# Editing an antibody Fv against a TusA family sulfurtransferase

The target was a sulfurtransferase TusA family protein from Candidatus Rokubacteria bacterium.

Target sequence: MPGADLKLDCVGLFCPMPVLKTREAMRRLEPGQILEMTSDDPASEADVRSWTTRTGNELMEIDRNGATFRFLIRKAR

Starting Fv, with heavy (HC) and light (LC) chains each numbered sequentially: VH: QVQLQQSGAELVKPGASVKLSCKASGYGGEYLPMYWVKQRPGQGLEWIGEINSYSDKTNFNEKFKSKATLTVDKSSSTAYMQLSSLTSEDSAVYYCTRGYSFEYWGQGTLVTVSA VL: DIQMTQSPASLSVSVGETVTITCRASENIGDSLAWYQQKQGKSPQLLVYAASKLADGVPSRFSGSGSGTQYSLKINSLQSEDFGSYYCQHSYDIVRTFGGGTKLEIK

Co-folded model of the target and the binder:
Amino acid sequence: MPGADLKLDCVGLFCPMPVLKTREAMRRLEPGQILEMTSDDPASEADVRSWTTRTGNELMEIDRNGATFRFLIRKAR
Amino acid sequence: QVQLQQSGAELVKPGASVKLSCKASGYGGEYLPMYWVKQRPGQGLEWIGEINSYSDKTNFNEKFKSKATLTVDKSSSTAYMQLSSLTSEDSAVYYCTRGYSFEYWGQGTLVTVSA
Amino acid sequence: DIQMTQSPASLSVSVGETVTITCRASENIGDSLAWYQQKQGKSPQLLVYAASKLADGVPSRFSGSGSGTQYSLKINSLQSEDFGSYYCQHSYDIVRTFGGGTKLEIK
């Protein structure tokens, strides 16, 4: 698992909470820094892809382990 | 398991351009950026840059920004690096890598620039 | 750019010995530090990520430690397959830099 600058556990939360918490966590990062977010909401992949596209933050990796997604997101400049 | 297959060795003249390829295959997590690394003979590793296959965004080491052009063909899962205006300083092995911590490496492509 | 200073540049040791290679960052990079092994004529391979976590399949005789600006790779009880070159790299910024490398040779 790569070294993230901030880890956010959204397991047990449902849309829109994983993306809202992702937005809040990104405020604590400098450009270029990495957020790792985990979620078991089936909507999270689509929501994270849409959010990163809209905001310009860079989606680096998506891993799946059972029902759990792990997203690695780099904060835009 | 992710595998990265790079194009074969190149022997080219100064001033020319070369386009190197890196084809990704295998199954695993989704790794969106492809990274490129240079290694001159008997020397260390230099990071060239990256291209995100989802966003098409590139980031470069400033040293290579005017030397290298990165592209991706998503339909063939192949990343490309074009090196322009070749000089003897460009003679090196070039690697592609994938995964944020460079978990997967291609076998490398030797580029030799010779008059 | 963040500079990575790696030492020693080379080291001549015997099988069974314990080796420590160090890497210093020009600024705080947290745990955003990886170690790679490159055997002669081969591609580099990931050994350690996040400063201290072993990559899959890496023998437990390898360990990474450090934080802030000072990092070490330790190899206990060297085996014949461990000879080659070792590199550190930071991933703290978008632009990555490698240490200069350490060549580990058989004595």
């Amino acid at each position: 698992m790569p070294g993230a600058d901030l880890k956010l556990d959204c397991v047990g939360l449902f849309c829109p909470m994983p993306v809202l918490k992702t937005r809040e966590a990104m405020r604590r990062l400098e450009p270029g820094q990495i957020l790792e977010m985990t979620s078991d909401d089936p909507a999270s992949e689509a929501d994270v892809r849409s959010w990163t596209t809209r905001t310009g933050n860079e989606l680096m990796e998506i891993d799946r382990n059972g029902a759990t997604f792990r997203f690695l997101i780099r904060k835009a400049r | 398991q992710v595998q990265l297959q790079q194009s074969g060795a190149e022997l080219v003249k100064p001033g020319a351009s070369v386009k190197l390829s890196c084809k990704a295959s295998g199954y695993g997590g989704e790794y969106l950026p492809m990274y490129w690394v240079k290694q001159r003979p008997g020397q260390g590793l230099e990071w060239i840059g990256e291209i995100n296959s989802y966003s098409d965004k590139t980031n470069f080491n400033e040293k290579f920004k005017s030397k290298a052009t990165l592209t991706v063909d998503k339909s063939s899962s192949t990343a490309y690096m074009q090196l322009s205006s070749l000089t003897s300083e460009d003679s090196a092995v070039y690697y592609c890598t994938r995964g944020y911590s460079f978990e997967y490496w291609g076998q490398g492509t030797l580029v030799t620039v010779s008059a | 750019d963040i500079q990575m200073t790696q030492s020693p540049a080379s080291l001549s040791v015997s099988v069974g010995e314990t080796v420590t290679i160090t890497c210093r960052a020009s600024e705080n990079i947290g745990d955003s530090l990886a170690w790679y092994q490159q055997k002669q004529g081969k591609s580099p391979q990931l050994l350690v990520y996040a400063a201290s976590k072993l990559a899959d399949g890496v023998p437990s005789r390898f360990s990474g430690s450090g934080s802030g600006t000072q990092y070490s790779l330790k190899i206990n009880s060297l085996q014949s397959e461990d000879f080659g070159s070792y590199y550190c790299q930071h991933s703290y910024d978008i632009v990555r830099t490698f240490g200069g490398g350490t060549k580990l040779e058989i004595k």

All structures and outcomes described here were computed, and none was confirmed by experiment.

## The heavy-chain loops

The first design carried HC Tyr100→Gln and was predicted to bind more weakly than the starting Fv, which remained the reference. From CDR-H3, the tyrosine had rested against target Pro2, Ile34, Met60 and Leu72. Glutamine kept the backbone hydrogen bond to target Glu61 but, of that nonpolar patch, reached only Ile34. Packing lost without compensation probably explained the decline.

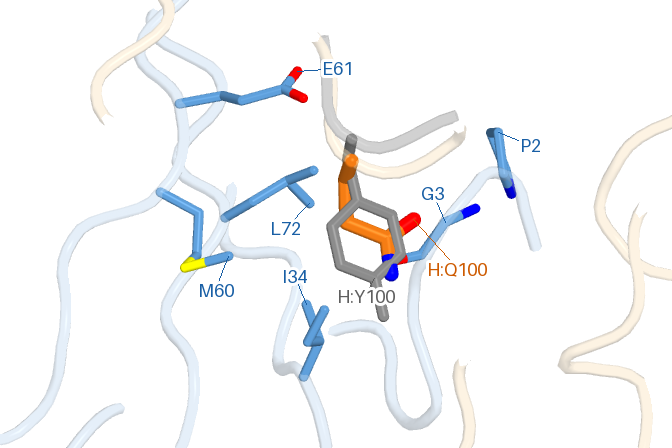
HC Tyr100→Gln beside target Pro2, Ile34, Met60 and Leu72, with the old side chain gray, the new one orange and target residues blue. Only one of the repeated predictions is pictured each time, with dashes for its possible hydrogen bonds; the text goes by what most predictions agree on, which may be fewer bonds.

For predicted binding, HC Asn52→Phe was very harmful. This CDR-H2 asparagine had hydrogen-bonded to target Glu58 and the backbone of target Leu59. A bulky phenyl ring cannot form such bonds, a plausible cause, although the variant could not be placed reliably on the target.

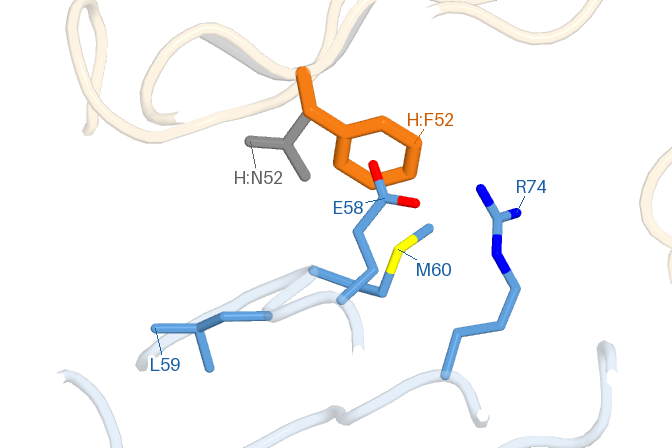
HC Asn52→Phe, laid onto the reference pose, near target Glu58 and Leu59.

HC Glu50→Asp, also in CDR-H2, greatly reduced modelled engagement. Glutamate had formed a salt bridge with target Arg74, whereas the variant yielded no dependable complex. Since aspartate retains the charge but is one methylene shorter, reach appeared to matter.

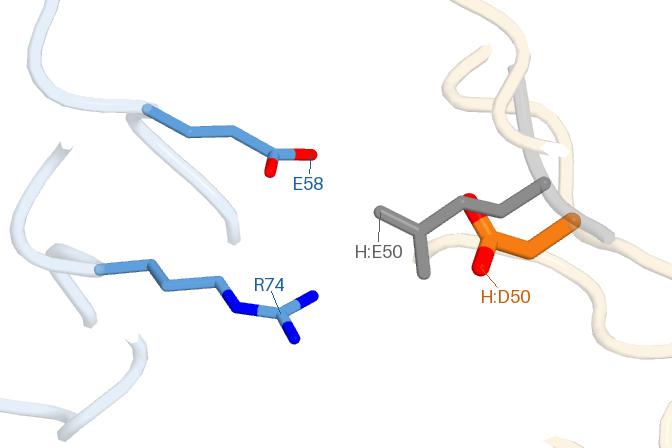
HC Glu50→Asp with target Glu58 and Arg74.

HC Tyr54→Gln was estimated to boost binding, and this design became the reference. The CDR-H2 tyrosine had leaned on target Arg49 and hydrogen-bonded to Thr53. Glutamine hydrogen-bonded to target Arg49 and Thr52 and lay against Leu59, suggesting that a flexible amide suited this polar helix face. LC Tyr49 meanwhile lost its hydrogen bond to the backbone of target Met1.

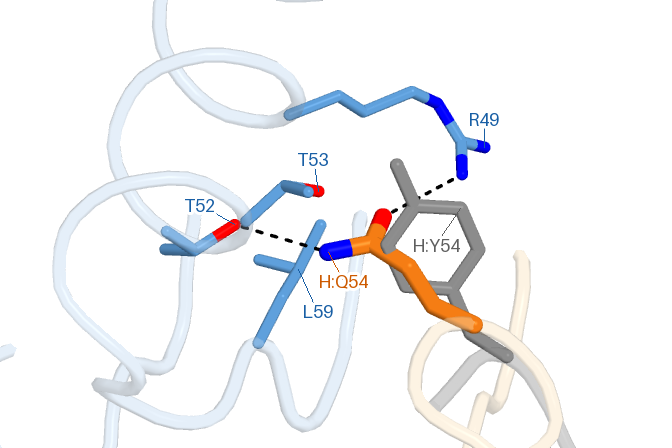
HC Tyr54→Gln among target Arg49, Thr52, Thr53 and Leu59.

With HC Gly29→Val, the Fv ended up binding far worse in the prediction. The CDR-H1 glycine had only grazed target Ile62 and Asp63, and the variant's position was uncertain, so contacts offered no explanation. The loop, in its surroundings at this stage, may not have accommodated a branched residue.

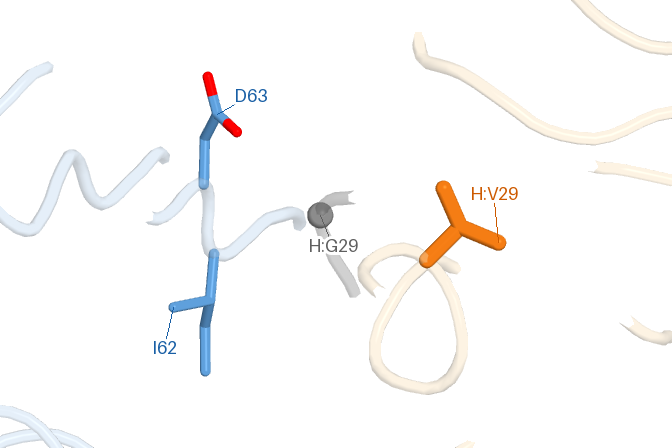
HC Gly29→Val, laid onto the reference pose, beside target Ile62 and Asp63.

Built from the same reference, HC Glu50→Tyr + HC Tyr100→Ile was computed to be a much weaker binder. HC Tyr50 touched and hydrogen-bonded to target Glu58, but the salt bridge to Arg74 was gone. HC Ile100 held target Ile34 and Glu61 while giving up Pro2, Met60 and Leu72. The pose shifted, and HC Lys57 left target Glu58. Either edit could have been responsible.

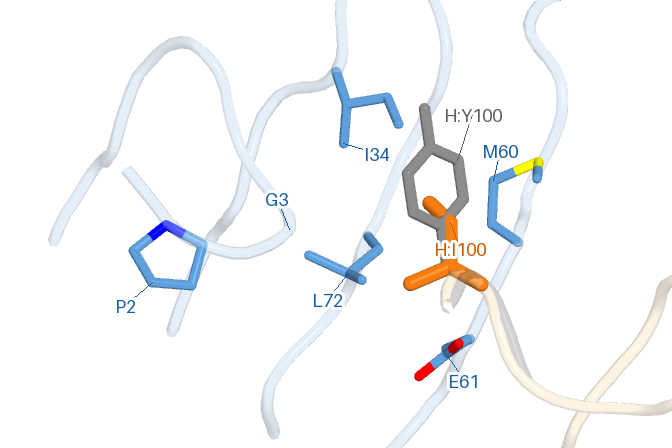
HC Tyr100→Ile near target Pro2, Ile34, Met60, Glu61 and Leu72.

In CDR-H1, HC Glu30→Arg + HC Tyr31→Val was severely detrimental to predicted binding. Although close to target Glu45, the glutamate had paired with Arg49 and made a backbone-to-backbone hydrogen bond with Ile62. Arginine scarcely reached the target, perhaps repelled by Arg49 and Arg64. HC residue 31 moved from target Glu61 to Arg49 and Leu59, and HC Leu32 lost its packing against target Met60. The effects of the edits could not be separated.

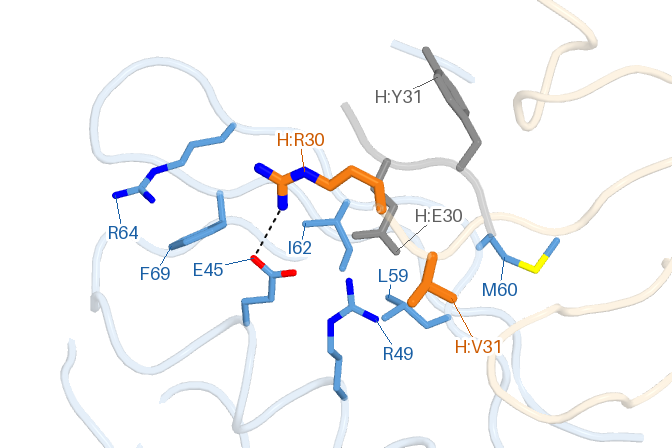
HC Glu30→Arg + HC Tyr31→Val with target Glu45, Arg49, Leu59, Ile62 and Arg64.

## The target's N-terminus and the Glu58–Arg64 strand

LC Tyr49→Met left modelled engagement comparable to the reference and was not kept. The framework tyrosine had brushed target Met1, and methionine settled more closely against it. Contact with a chain terminus, which is often mobile, may have been worth little.

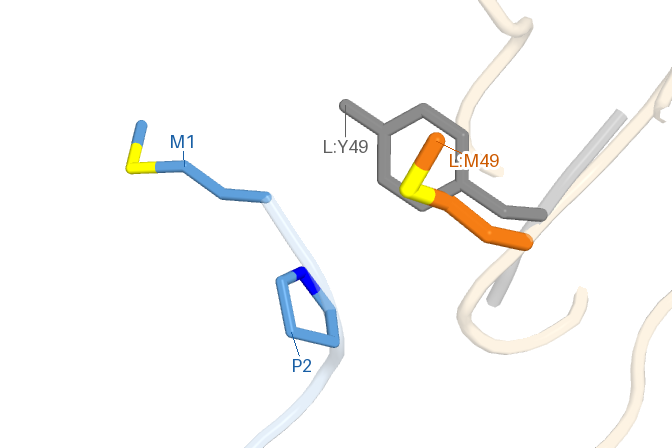
LC Tyr49→Met beside target Met1 and Pro2.

HC Pro33→Ile + HC Asn59→His was estimated to strengthen binding, and both edits entered the reference. In CDR-H1, isoleucine lay against target Met60 as proline had. In CDR-H2, histidine hydrogen-bonded to target Glu58, which asparagine had hardly touched. HC Leu32 also gained contact with target Glu61, and HC Tyr100 with target Gly3. The new bond, an adjusted loop or both may have helped.

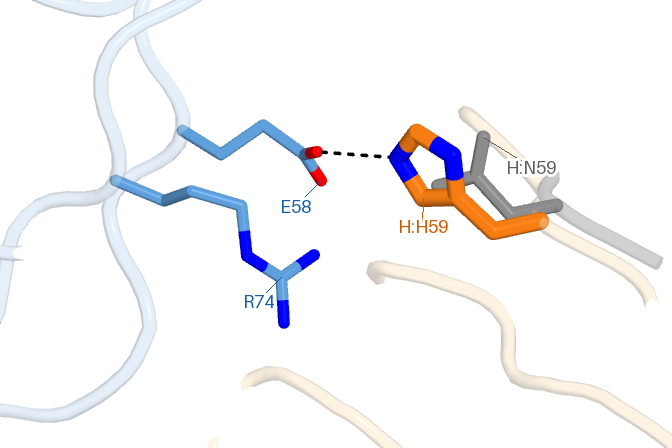
HC Asn59→His with target Glu58 and Arg74.

When HC Gly29→Val was tried on this background, the Fv came out binding better in the model and became the reference. Glycine had skimmed target Ile62, whereas valine packed against Asp63. HC Glu30 gained a salt bridge to target Arg64, although HC Asn52 lost its bond to target Glu58. Because the same edit had failed earlier, HC Ile33, HC His59 or both had apparently changed what the loop could accept.

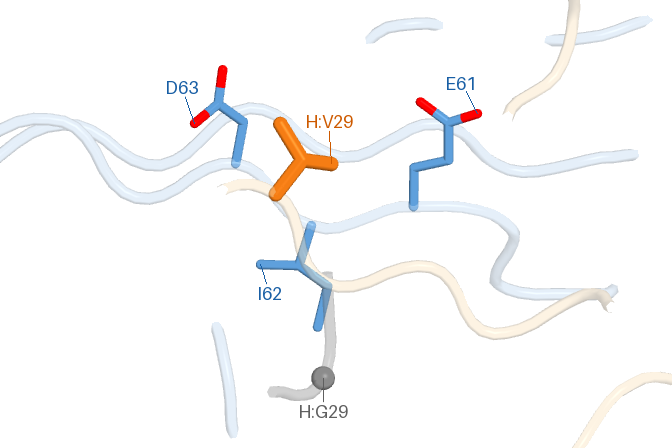
HC Gly29→Val near target Glu61, Ile62 and Asp63, with the old binder laid onto the new pose.

The HC Tyr100→Ala + HC Ser101→Val design was predicted to be the stronger binder and replaced the reference. Alanine surrendered the ring's packing but kept the backbone bond to target Glu61, while valine covered target Pro2, which serine had barely reached. LC Ser32 gained a hydrogen bond to target Asp5. These gains seemingly outweighed the missing ring, a lost bond from HC Gln54 to target Thr53, and the approach of like charges (HC Glu103 to target Glu61, LC Asp31 to target Asp5). Neither edit was tested alone.

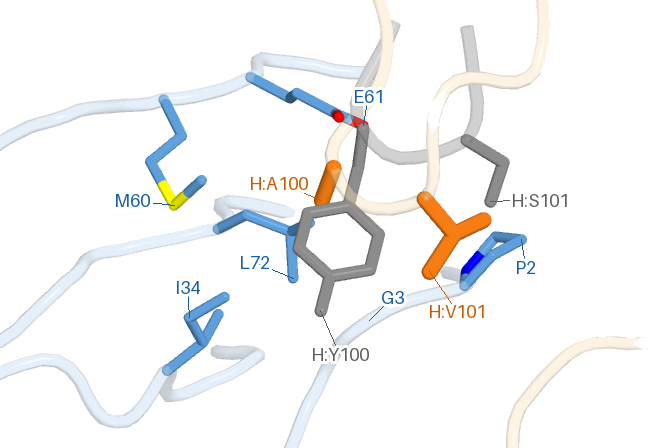
HC Tyr100→Ala + HC Ser101→Val with target Pro2, Ile34, Met60 and Glu61.

## The central contacts and the light-chain rim

For predicted binding, HC Gln54→Asn + LC Val95→Thr was inconsequential, and the reference stood. The shorter amide kept the bond to target Arg49 but lost Thr52 and Leu59. In CDR-L3, valine had grazed target Arg77, and threonine made no lasting contact. LC Ile94 also left target Arg77, while HC Glu103 gained packing against target Pro2, possibly offsetting the losses.

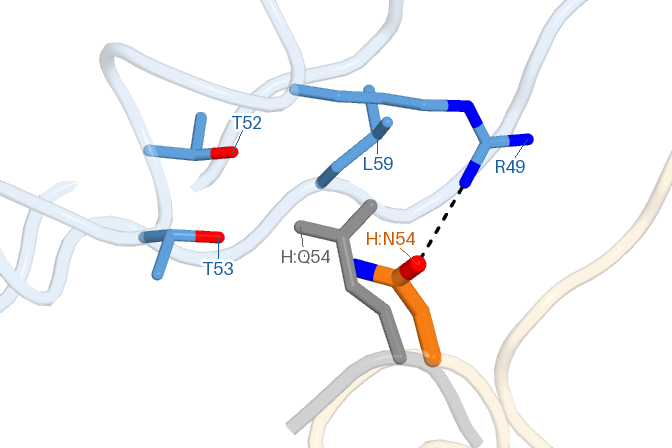
HC Gln54→Asn among target Arg49, Thr52, Thr53 and Leu59.

HC Leu32→Ser + HC Lys57→Thr reduced computed engagement relative to the reference. The CDR-H1 leucine had nestled against target Leu59, Met60 and Ile62. Serine retained the packing and backbone bond with target Met60 and hydrogen-bonded to the Leu59 backbone, but no longer reached Ile62. In CDR-H2, threonine hardly met target Glu58, where lysine had rested. Reduced packing at either site may have been the cause.

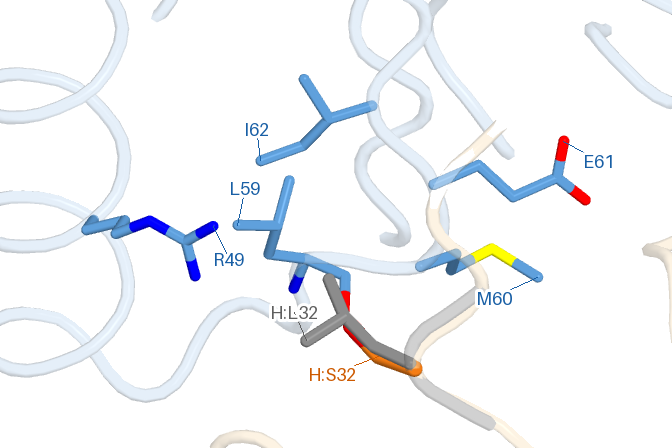
HC Leu32→Ser beside target Leu59, Met60 and Ile62.

LC Ser32→Arg was estimated to leave binding essentially unchanged and was not carried forward. In CDR-L1, the hydrogen bond to target Asp5 gave way to a salt bridge, with packing against Asp5 and Gln33, and LC Asp31 no longer sat near target Asp5. These favorable-looking contacts did not explain the neutral result.

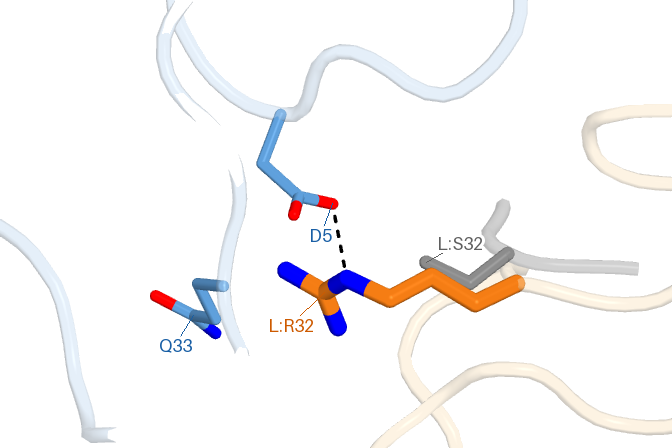
LC Ser32→Arg with target Asp5 and Gln33.

As for HC Leu32→Asp, the modelled Fv ended up binding far worse. Aspartate kept neither the leucine's packing nor its backbone bond to target Met60, and the Fv adopted a different pose. The cost of burying a charge against target Leu59, Met60 and Ile62 probably disfavored the original arrangement.

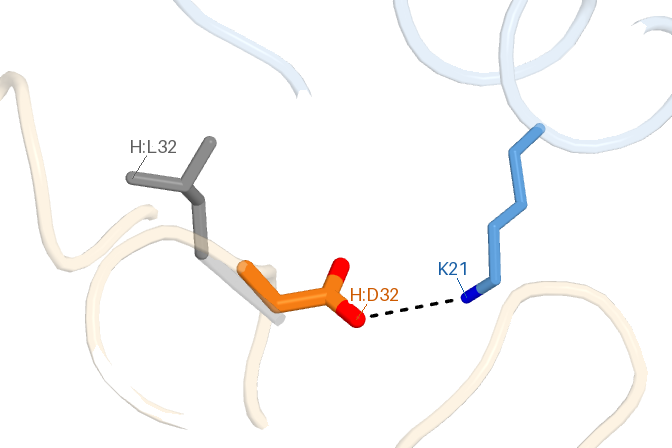
HC Leu32→Asp with target Lys21, the old binder laid onto the new pose.

The LC Tyr92→Ile design was predicted to be neither stronger nor weaker than the reference, which was retained. Both side chains only brushed target Gly32 and Gln33, so this CDR-L3 position seemed to contribute little.

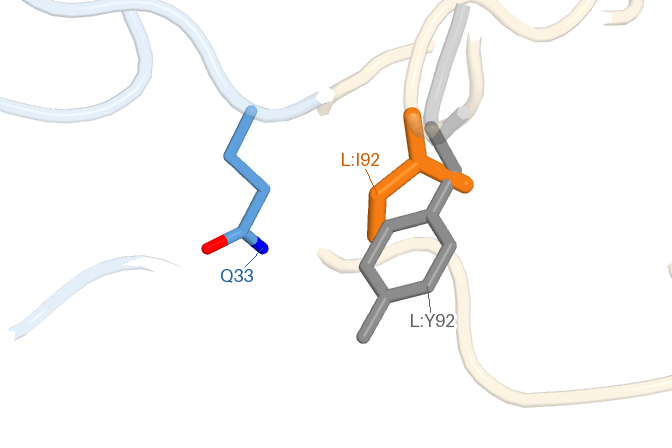
LC Tyr92→Ile beside target Gln33.

HC Val29→Gly + HC Glu103→Ala harmed predicted binding and was set aside. Glycine lost the valine's packing against target Glu61 and Asp63, and the salt bridge from HC Glu30 to target Arg64 disappeared. In CDR-H3, alanine removed a like charge near target Glu61 but made no stable contact. The decline was consistent with undoing the valine's earlier benefit, although the alanine's share was unknown.

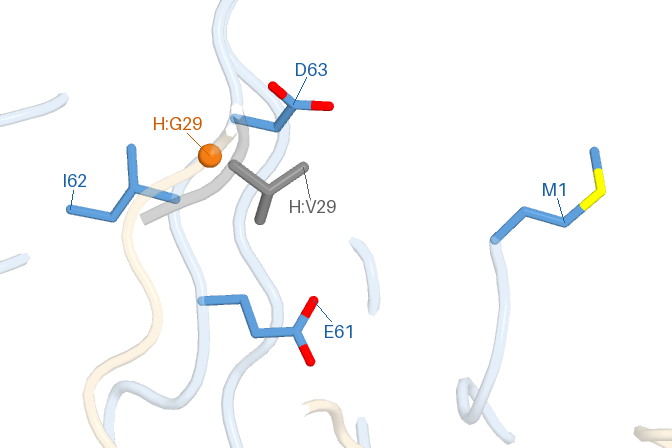
HC Val29→Gly near target Glu61, Ile62 and Asp63.

## The interface as a whole

The best design overall carried HC Gly29→Val + Pro33→Ile + Tyr54→Gln + Asn59→His + Tyr100→Ala + Ser101→Val, with an unchanged LC. It was predicted to bind far better than the starting Fv, and its interface was modelled with confidence.

Its sequence was: VH: QVQLQQSGAELVKPGASVKLSCKASGYGVEYLIMYWVKQRPGQGLEWIGEINSQSDKTHFNEKFKSKATLTVDKSSSTAYMQLSSLTSEDSAVYYCTRGAVFEYWGQGTLVTVSA VL: DIQMTQSPASLSVSVGETVTITCRASENIGDSLAWYQQKQGKSPQLLVYAASKLADGVPSRFSGSGSGTQYSLKINSLQSEDFGSYYCQHSYDIVRTFGGGTKLEIK

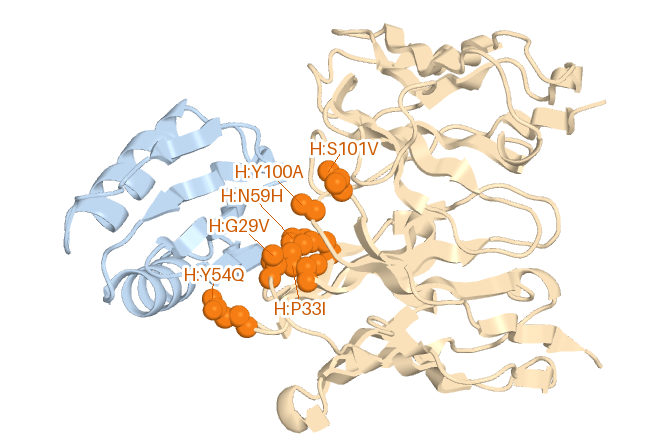
The whole final complex, with the target pale blue, the binder pale orange and side chains that differ from the start as orange spheres.

The predictions favored a binder that followed the target's Glu58–Arg64 strand, with backbone hydrogen bonds from HC positions 30, 32 and 100 and nonpolar side chains at HC 32 and 33 against target Met60. Around this core, they favored glutamate at HC 50 for target Arg74 and at HC 30 for target Arg49 and Arg64, amides at HC 52 and 54, and a hydrogen-bond partner for target Glu58, such as HC His59. Support for HC 30, 33 and 59 came only from paired edits and contacts.

Other preferences depended on context: valine at HC 29 helped only once HC Ile33 and His59 were present, and the ring at HC 100 proved dispensable only when alanine arrived with HC Val101. The light-chain edits tried made little difference. The predictions argued most clearly against a negative charge at HC 32, a shorter acid at HC 50 and a bulky nonpolar ring at HC 52.